# Fitting a minibinder to a beta/gamma crystallin

The surface this binder covers is a patch of beta strands, with exposed hydrophobic side chains and polar, partly acidic edges. It belongs to a beta/gamma crystallin from Alphaproteobacteria, and the binder is a helical protein of 92 residues.

Target sequence: MRYVLATLTVVLGAAPALADAEPEEFRYVGDNHKWSLVCNSSGYQLKSQYPVARFVEAGVNSKVVEGIETLDLGKTCDALHNVLGKGKWCWANGGFRAEFENSSIGFPRQELTCPDPKDDKEGCGC

Starting binder: NLSSKIAKIISLFFENGGFYKKGEKKSKLTLTQEQIDEIAEDIIEIFSYDEDGFYDEVAEYLEDEYGIVYDKESHFYSALIQTIYNKIKRYQ

Predicted starting complex, target first:
Amino acid sequence: MRYVLATLTVVLGAAPALADAEPEEFRYVGDNHKWSLVCNSSGYQLKSQYPVARFVEAGVNSKVVEGIETLDLGKTCDALHNVLGKGKWCWANGGFRAEFENSSIGFPRQELTCPDPKDDKEGCGC
Amino acid sequence: NLSSKIAKIISLFFENGGFYKKGEKKSKLTLTQEQIDEIAEDIIEIFSYDEDGFYDEVAEYLEDEYGIVYDKESHFYSALIQTIYNKIKRYQ
Repeated sequence: MRYVLATLTVVLGAAPALADAEPEEFRYVGDNHKWSLVCNSSGYQLKSQYPVARFVEAGVNSKVVEGIETLDLGKTCDALHNVLGKGKWCWANGGFRAEFENSSIGFPRQELTCPDPKDDKEGCGC
Repeated sequence: NLSSKIAKIISLFFENGGFYKKGEKKSKLTLTQEQIDEIAEDIIEIFSYDEDGFYDEVAEYLEDEYGIVYDKESHFYSALIQTIYNKIKRYQ
């Protein structure tokens, strides 16, 4: 056992500290990226961690839109996505899902839990 | 008509940036419609329900056959693959 631990050059950089500071902020995963959660009197708001690209199908007017995405989940099971527009959301697959005209965003096995439990919304059944 | 839908998706993503010819100045790709149509057909043949495998195989294909690489600091390639994967899956 003479092998020197080549791990002495551990990257102590901001990445581990940022991860520690961010785990609860960006803990939701949907559409292959992370989202933060903010709870308010209107419901839940998820916000993408980074600018992302999204194909918007509209026939000859189809386009790719890049930017920070927001997903508002309302108390009457209404949903609003800043690129996809109006939709509905529900509890599904041990988590939740938002449905839009031509697409959906799923967050399986992820519970929407607010810091203040009184802000938690009663479920919307699929 | 799946191939033509995939070709449109590819064309729109390539127009927005994040893709360039390997070893060249980073600039917007210029491909003929015939090349884009061929890429779409080939990606459909590559398709696999293993999304991570599909992601890797398409990247290898684009680099090997066309010298096309993606900007690893952007989300354009991930968004392209997710879009194509979901489109093909819905037609199966």

All structures and outcomes here are computed, by comparing modelled interfaces, and none is measured. Each trial mutates the binder and is compared with the baseline, the best design so far. Mutations come in pairs, so their separate effects can only be inferred.

## Helix 4 and the target's loops

Trial 1 makes N16A and Q82N. The binder's N16 rests on target V64, while Q82 lies against target D31 and N32 and hydrogen-bonds to D31. What happens to binding?

Prediction: It is roughly unchanged, and the starting design remains the baseline. A16 still meets V64, and N82 keeps the hydrogen bond despite losing its packing. The shorter side chains apparently preserve enough of the original contacts.

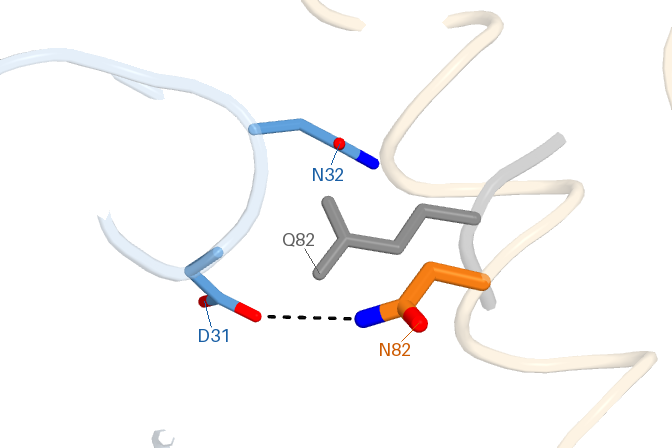
Q82N beside target D31 and N32, with the old side chain gray, the new one orange and target residues blue. These views use one predicted model apiece and draw its polar contacts as dashes; the discussion ignores those that don't recur across predictions.

Trial 2 combines S78H and A79I. The binder's S78 grazes target N32, and A79 sits against target A53. How does this variant fare?

Prediction: It fares far worse, with no reliable placement on the target. Both replacements are bulkier and may keep helix 4 from approaching closely.

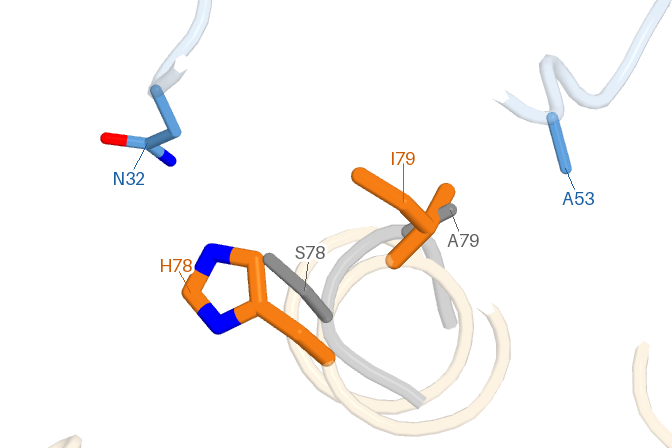
A79I and S78H near target N32 and A53.

Trial 3 pairs F13M with A79R. The binder's F13 lies on target F55 and V64, and A79 meets target A53. How does the interaction change?

Prediction: It is greatly diminished, and the binder's position becomes uncertain. Arginine may not fit the space alanine occupies, though the loss of the aromatic ring could also contribute.

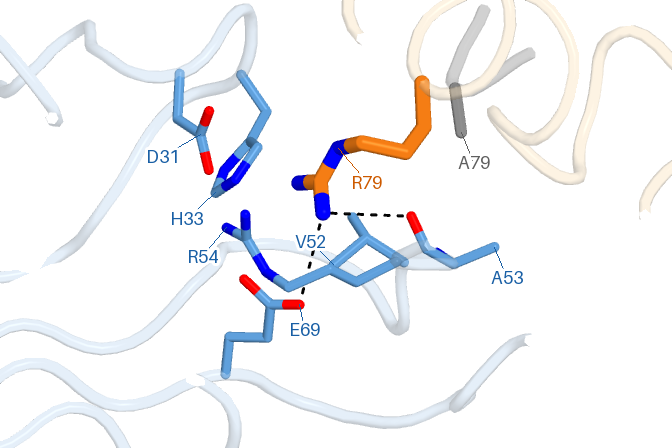
A79R among target D31, H33, V52, A53, R54 and E69.

## Helix 1 and the target's strands

Trial 4 introduces I9M and L12M. Both original residues touch target F55, and L12 also reaches target S62. Would this be a gain or a loss?

Prediction: A large loss, with no dependable model of the complex. Methionine is hydrophobic too, but its flexible chain may fit F55 less snugly than the branched originals.

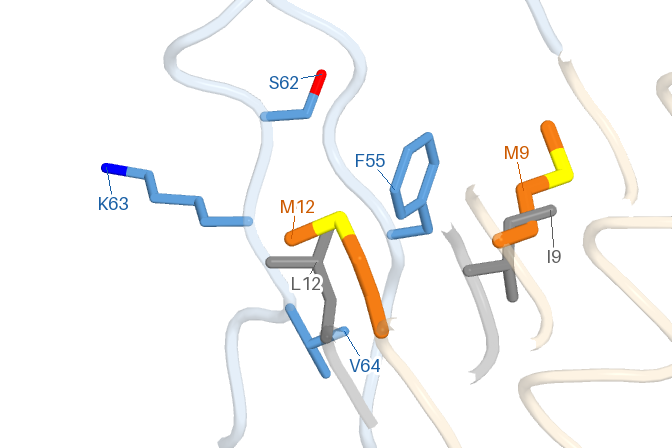
L12M and I9M beside target F55, S62, K63 and V64.

Trial 5 tries F13R and A79V, replacing the ring that covers target F55 and V64 and the methyl group facing target A53. How does recognition of the target change?

Prediction: It worsens sharply, and no convincing binding mode emerges. A charge on the hydrophobic patch is probably costly, and valine may crowd position 79.

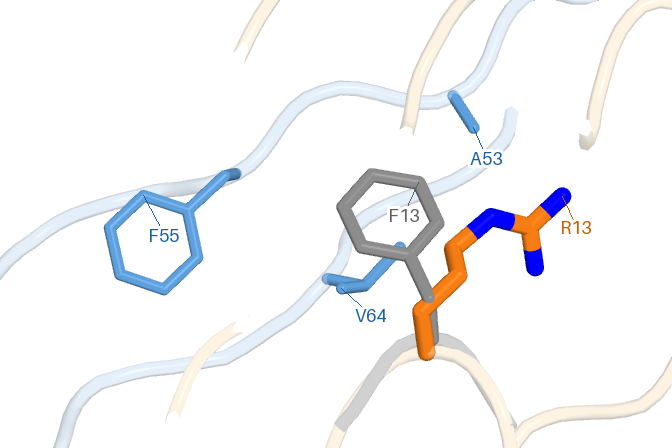
F13R overlaid on the baseline pose, with target A53, F55 and V64.

Trial 6 makes I9V and K87E. The binder's I9 touches target F55, and K87 forms a salt bridge with target E57. Gain, loss or no change?

Prediction: A loss. V9 still reaches F55, but the binder's F13 no longer does, and E87 sits close to E57. Turning an attraction into a repulsion likely explains part of the decline.

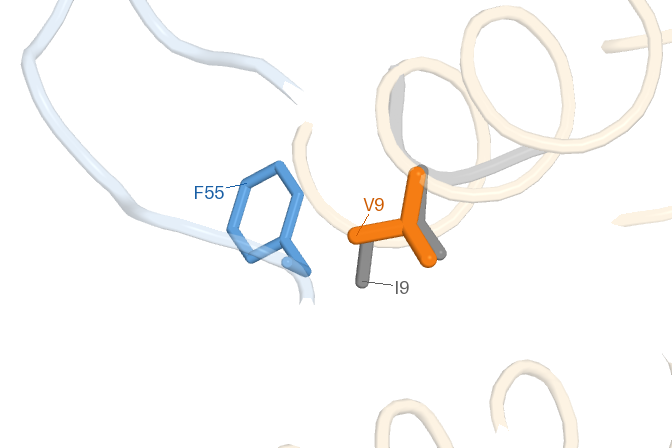
I9V against target F55.

Trial 7 brings two conservative mutations, I9L and E51D. The binder's I9 leans on target F55, while E51, in helix 3, only brushes target N32. What happens to binding?

Prediction: It gets much weaker, and the binder has no well-defined position. The shape of residue 9 may matter, but the contacts do not explain so large an effect.

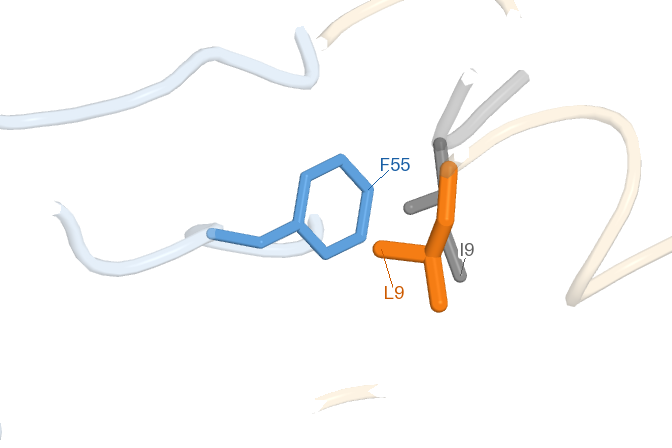
I9L next to target F55.

Trial 8 combines K5N and N16W. The binder's K5 is at the edge of contact with target E57, and N16 rests on target V64. How does this variant compare with the baseline?

Prediction: It fares far worse and cannot be placed reliably. Since alanine is tolerated at position 16, tryptophan may simply be too big. Losing a positive charge near E57 could add to the cost.

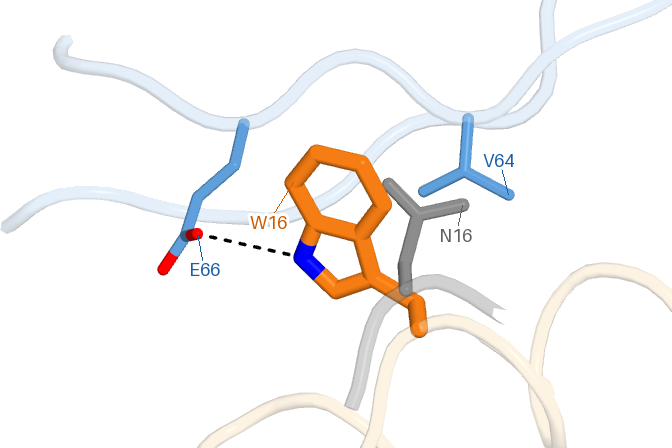
N16W near target V64 and E66.

Trial 9 applies F13N and Q82M. The binder's F13 covers target F55 and V64, while Q82 hydrogen-bonds to target D31 and touches N32. How is the interaction altered?

Prediction: It is greatly diminished, leaving the docking uncertain. The pair puts a polar group on a hydrophobic surface and a nonpolar one beside an aspartate, and either mismatch could be responsible.

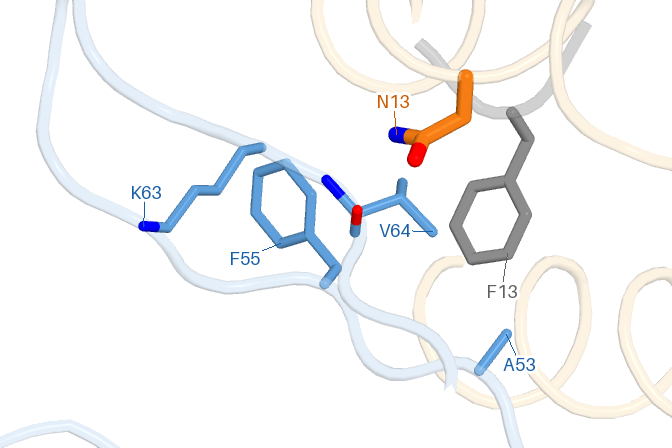
F13N superimposed on the baseline pose, with target A53, F55, K63 and V64.

## The loop before helix 4

Trial 10 makes S74T and F76R. The binder's S74 has no lasting contact with the target, and F76 lies against target A53 and E66. Would this be a gain or a loss?

Prediction: A large gain, and this design becomes the baseline. R76 lies along E66 and forms a salt bridge with it, and the binder's N16 gains a hydrogen bond to the same glutamate. T74 makes no persistent contact. A positive charge plausibly suits this acidic spot better than a ring does, although the two mutations are not tested separately.

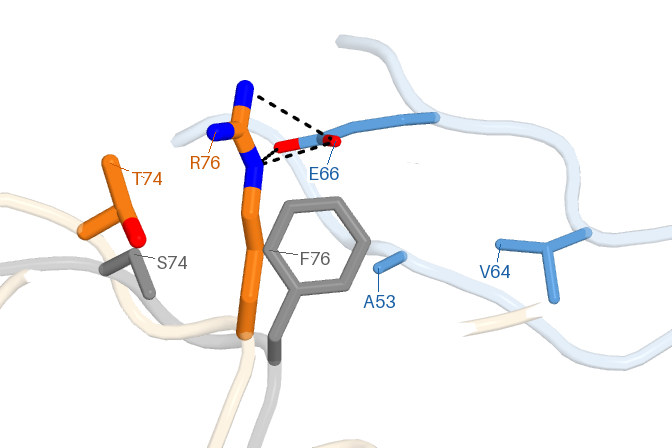
F76R and S74T with target A53, V64 and E66.

Trial 11 adds E73K and Q82N. The binder's E73 has no regular partner on the target, and Q82 now rests on target N32. How does recognition change?

Prediction: It worsens greatly. K73 finds no partner either, N82 only skims N32, and the hydrogen bond from binder N16 to target E66 disappears. Q82N is tolerated in trial 1, so its effect may depend on the surrounding design, or E73K may contribute.

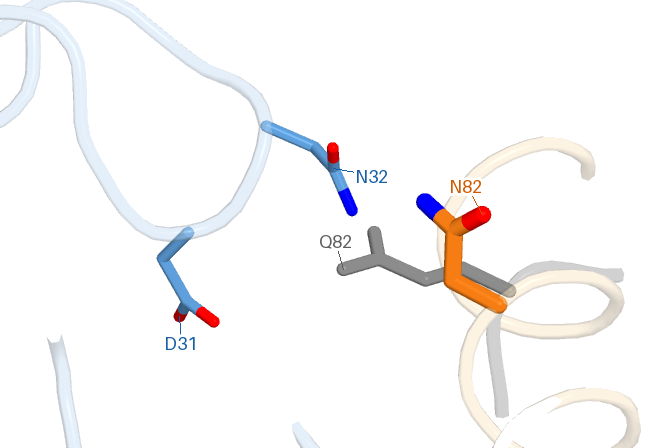
Q82N beside target D31 and N32.

Trial 12 pairs F13M with E73K. In this baseline F13 touches target A53 and V64, while E73 has no consistent contact. Gain, loss or no change?

Prediction: A large gain, so both mutations join S74T and F76R in the baseline. M13 only brushes V64 and K73 still lacks a partner, but the binder shifts. Its T74 takes over from H75 against target Y50, and H75 meets target H33 and hydrogen-bonds to the backbone of N32. Binder A79 leaves target A53, and Q82 leaves N32.

The benefit seems to come from this reseating. Each mutation also appears in an earlier unfavourable pair, so neither can be called helpful on its own.

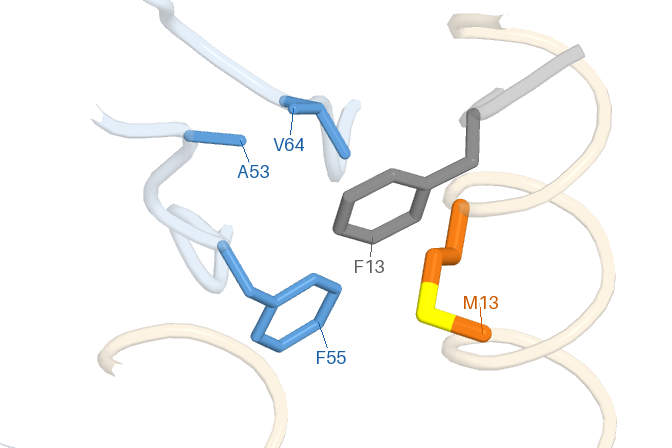
F13M with target A53, F55 and V64.

## The hydrophobic centre and its polar rim

Trial 13 introduces S78H and K87N. The binder's S78 now nestles against target N32 and hydrogen-bonds to the backbone of D31 and N32, while K87 pairs with target E57. What happens to binding?

Prediction: It gets much weaker, with no trustworthy arrangement of the two proteins. Histidine probably cannot fit as serine does, and asparagine cannot form the salt bridge.

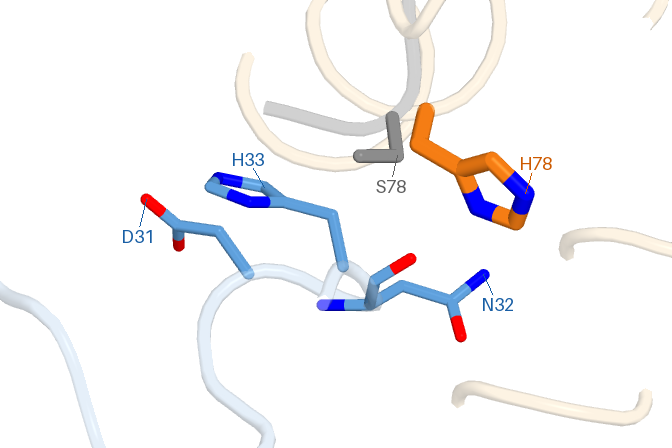
S78H laid over the baseline pose, with target D31, N32 and H33.

Trial 14 makes L12E and R76K. The binder's L12 touches target F55 and S62. R76 lies along target E66, forming a salt bridge, and its backbone hydrogen-bonds to that of target A53. How does this variant fare?

Prediction: It fares far worse, and its placement is unresolved. Glutamate is likely a poor neighbour for F55. Lysine keeps the charge at position 76 but may not reproduce arginine's reach and hydrogen bonding.

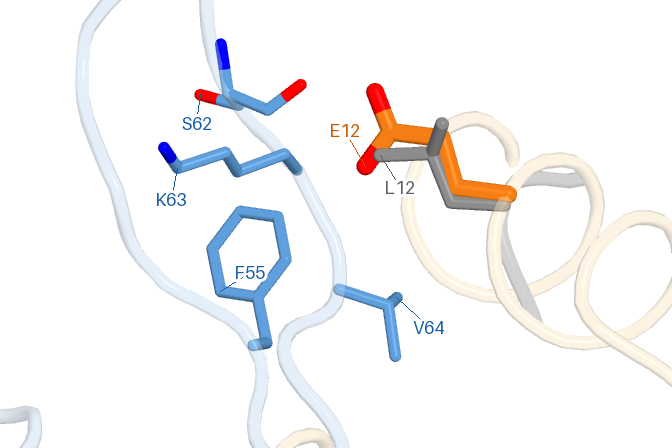
L12E overlaid on the baseline pose, with target F55, S62, K63 and V64.

Trial 15 combines I9M and S78L. The binder's I9 meets target F55, and S78 hydrogen-bonds to the backbone of target D31 and N32. How does the interaction change?

Prediction: It is greatly diminished. M9 stays on F55, and L78 touches N32 without the hydrogen bonds. Binder M13 and I84 gain contact with F55, and L80 with target A53, but T74 and H75 lose their hold on target Y50, N32 and H33. The added hydrophobic contact apparently cannot make up for what the rim loses.

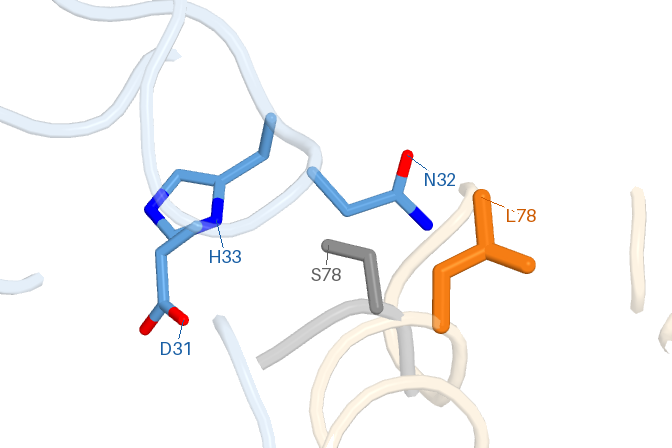
S78L near target D31, N32 and H33.

Trial 16 tries I9V and L80P. Both original residues lie against target F55, and L80 also touches target V64. Would this be a gain or a loss?

Prediction: A large loss, with no credible docked structure. Proline removes leucine's reach and may distort helix 4, while the shorter valine could loosen the fit further.

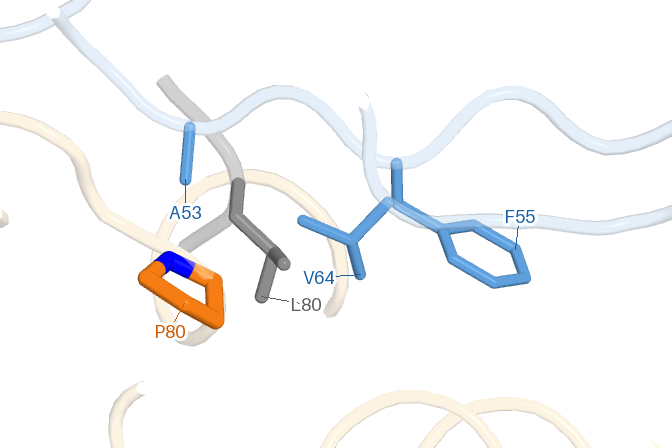
L80P with target A53, F55 and V64.

Trial 17 applies L12F and S78R. The binder's L12 sits on target F55 and S62, and S78 bonds to the backbone of target D31 and N32. How does recognition change?

Prediction: It worsens sharply. F12 lies on target V64 and E66 instead, and R78 hydrogen-bonds to N32 but not D31. Binder N16 loses V64 and E66, and T74 loses target Y50. The larger side chains seem to make their contacts at their neighbours' expense.

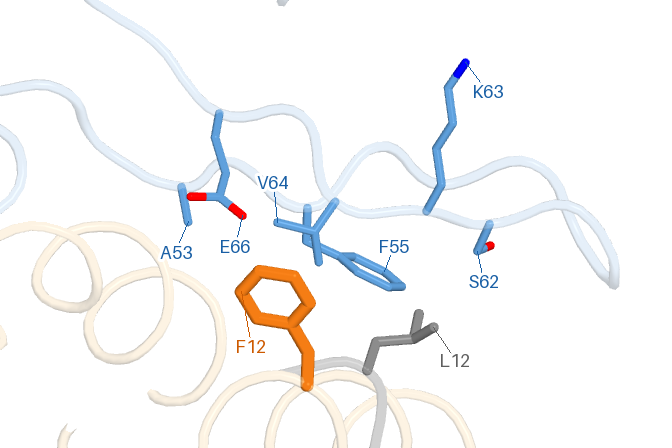
L12F among target A53, F55, S62, K63, V64 and E66.

Trial 18 makes Y55Q and R76F. The binder's Y55, in helix 3, grazes target N32, while R76 has its salt bridge to target E66 and its backbone bond to target A53. Gain, loss or no change?

Prediction: A large loss, and the binding mode becomes uncertain. Restoring phenylalanine removes the charge pairing, which fits the reading of trial 10, though Y55Q may share the blame.

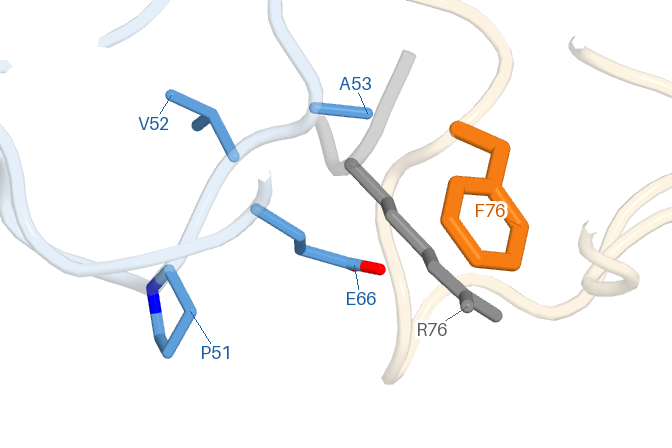
R76F superimposed on the baseline pose, with target P51, V52, A53 and E66.

## What the target asks of a binder

The best design comes from trial 12 and carries F13M, E73K, S74T and F76R. Its interface is confidently modelled and is predicted to be far better than the starting one.

Final binder: NLSSKIAKIISLMFENGGFYKKGEKKSKLTLTQEQIDEIAEDIIEIFSYDEDGFYDEVAEYLEDEYGIVYDKKTHRYSALIQTIYNKIKRYQ

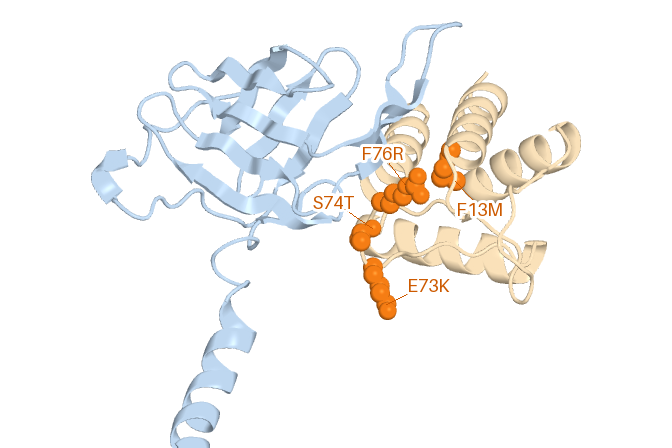
The final complex, with the target pale blue, the binder pale orange and side chains that differ from the start as orange spheres.

The predictions favor branched hydrophobic side chains over target F55 and V64, supplied by binder I9, L12 and L80. At the acidic edges they favor positive partners: R76 for target E66, supported by a hydrogen bond from N16, and K87 for target E57.

Along the target's loop from D31 to H33, they favor a close polar fit, with a small serine at binder position 78 and H75 bonding to the target backbone. Binder T74 against target Y50, Y77 against target A53, and A79 and Q82 against target D31 complete the surface.

With the caution that every mutation is tested in a pair, the predictions argue against extra bulk at binder positions 16, 78 and 79, charged or polar residues at 12 and 13, a negative charge facing target E57, and proline in helix 4. Even conservative swaps at position 9 appear only in less favourable variants, so the models favor keeping its isoleucine.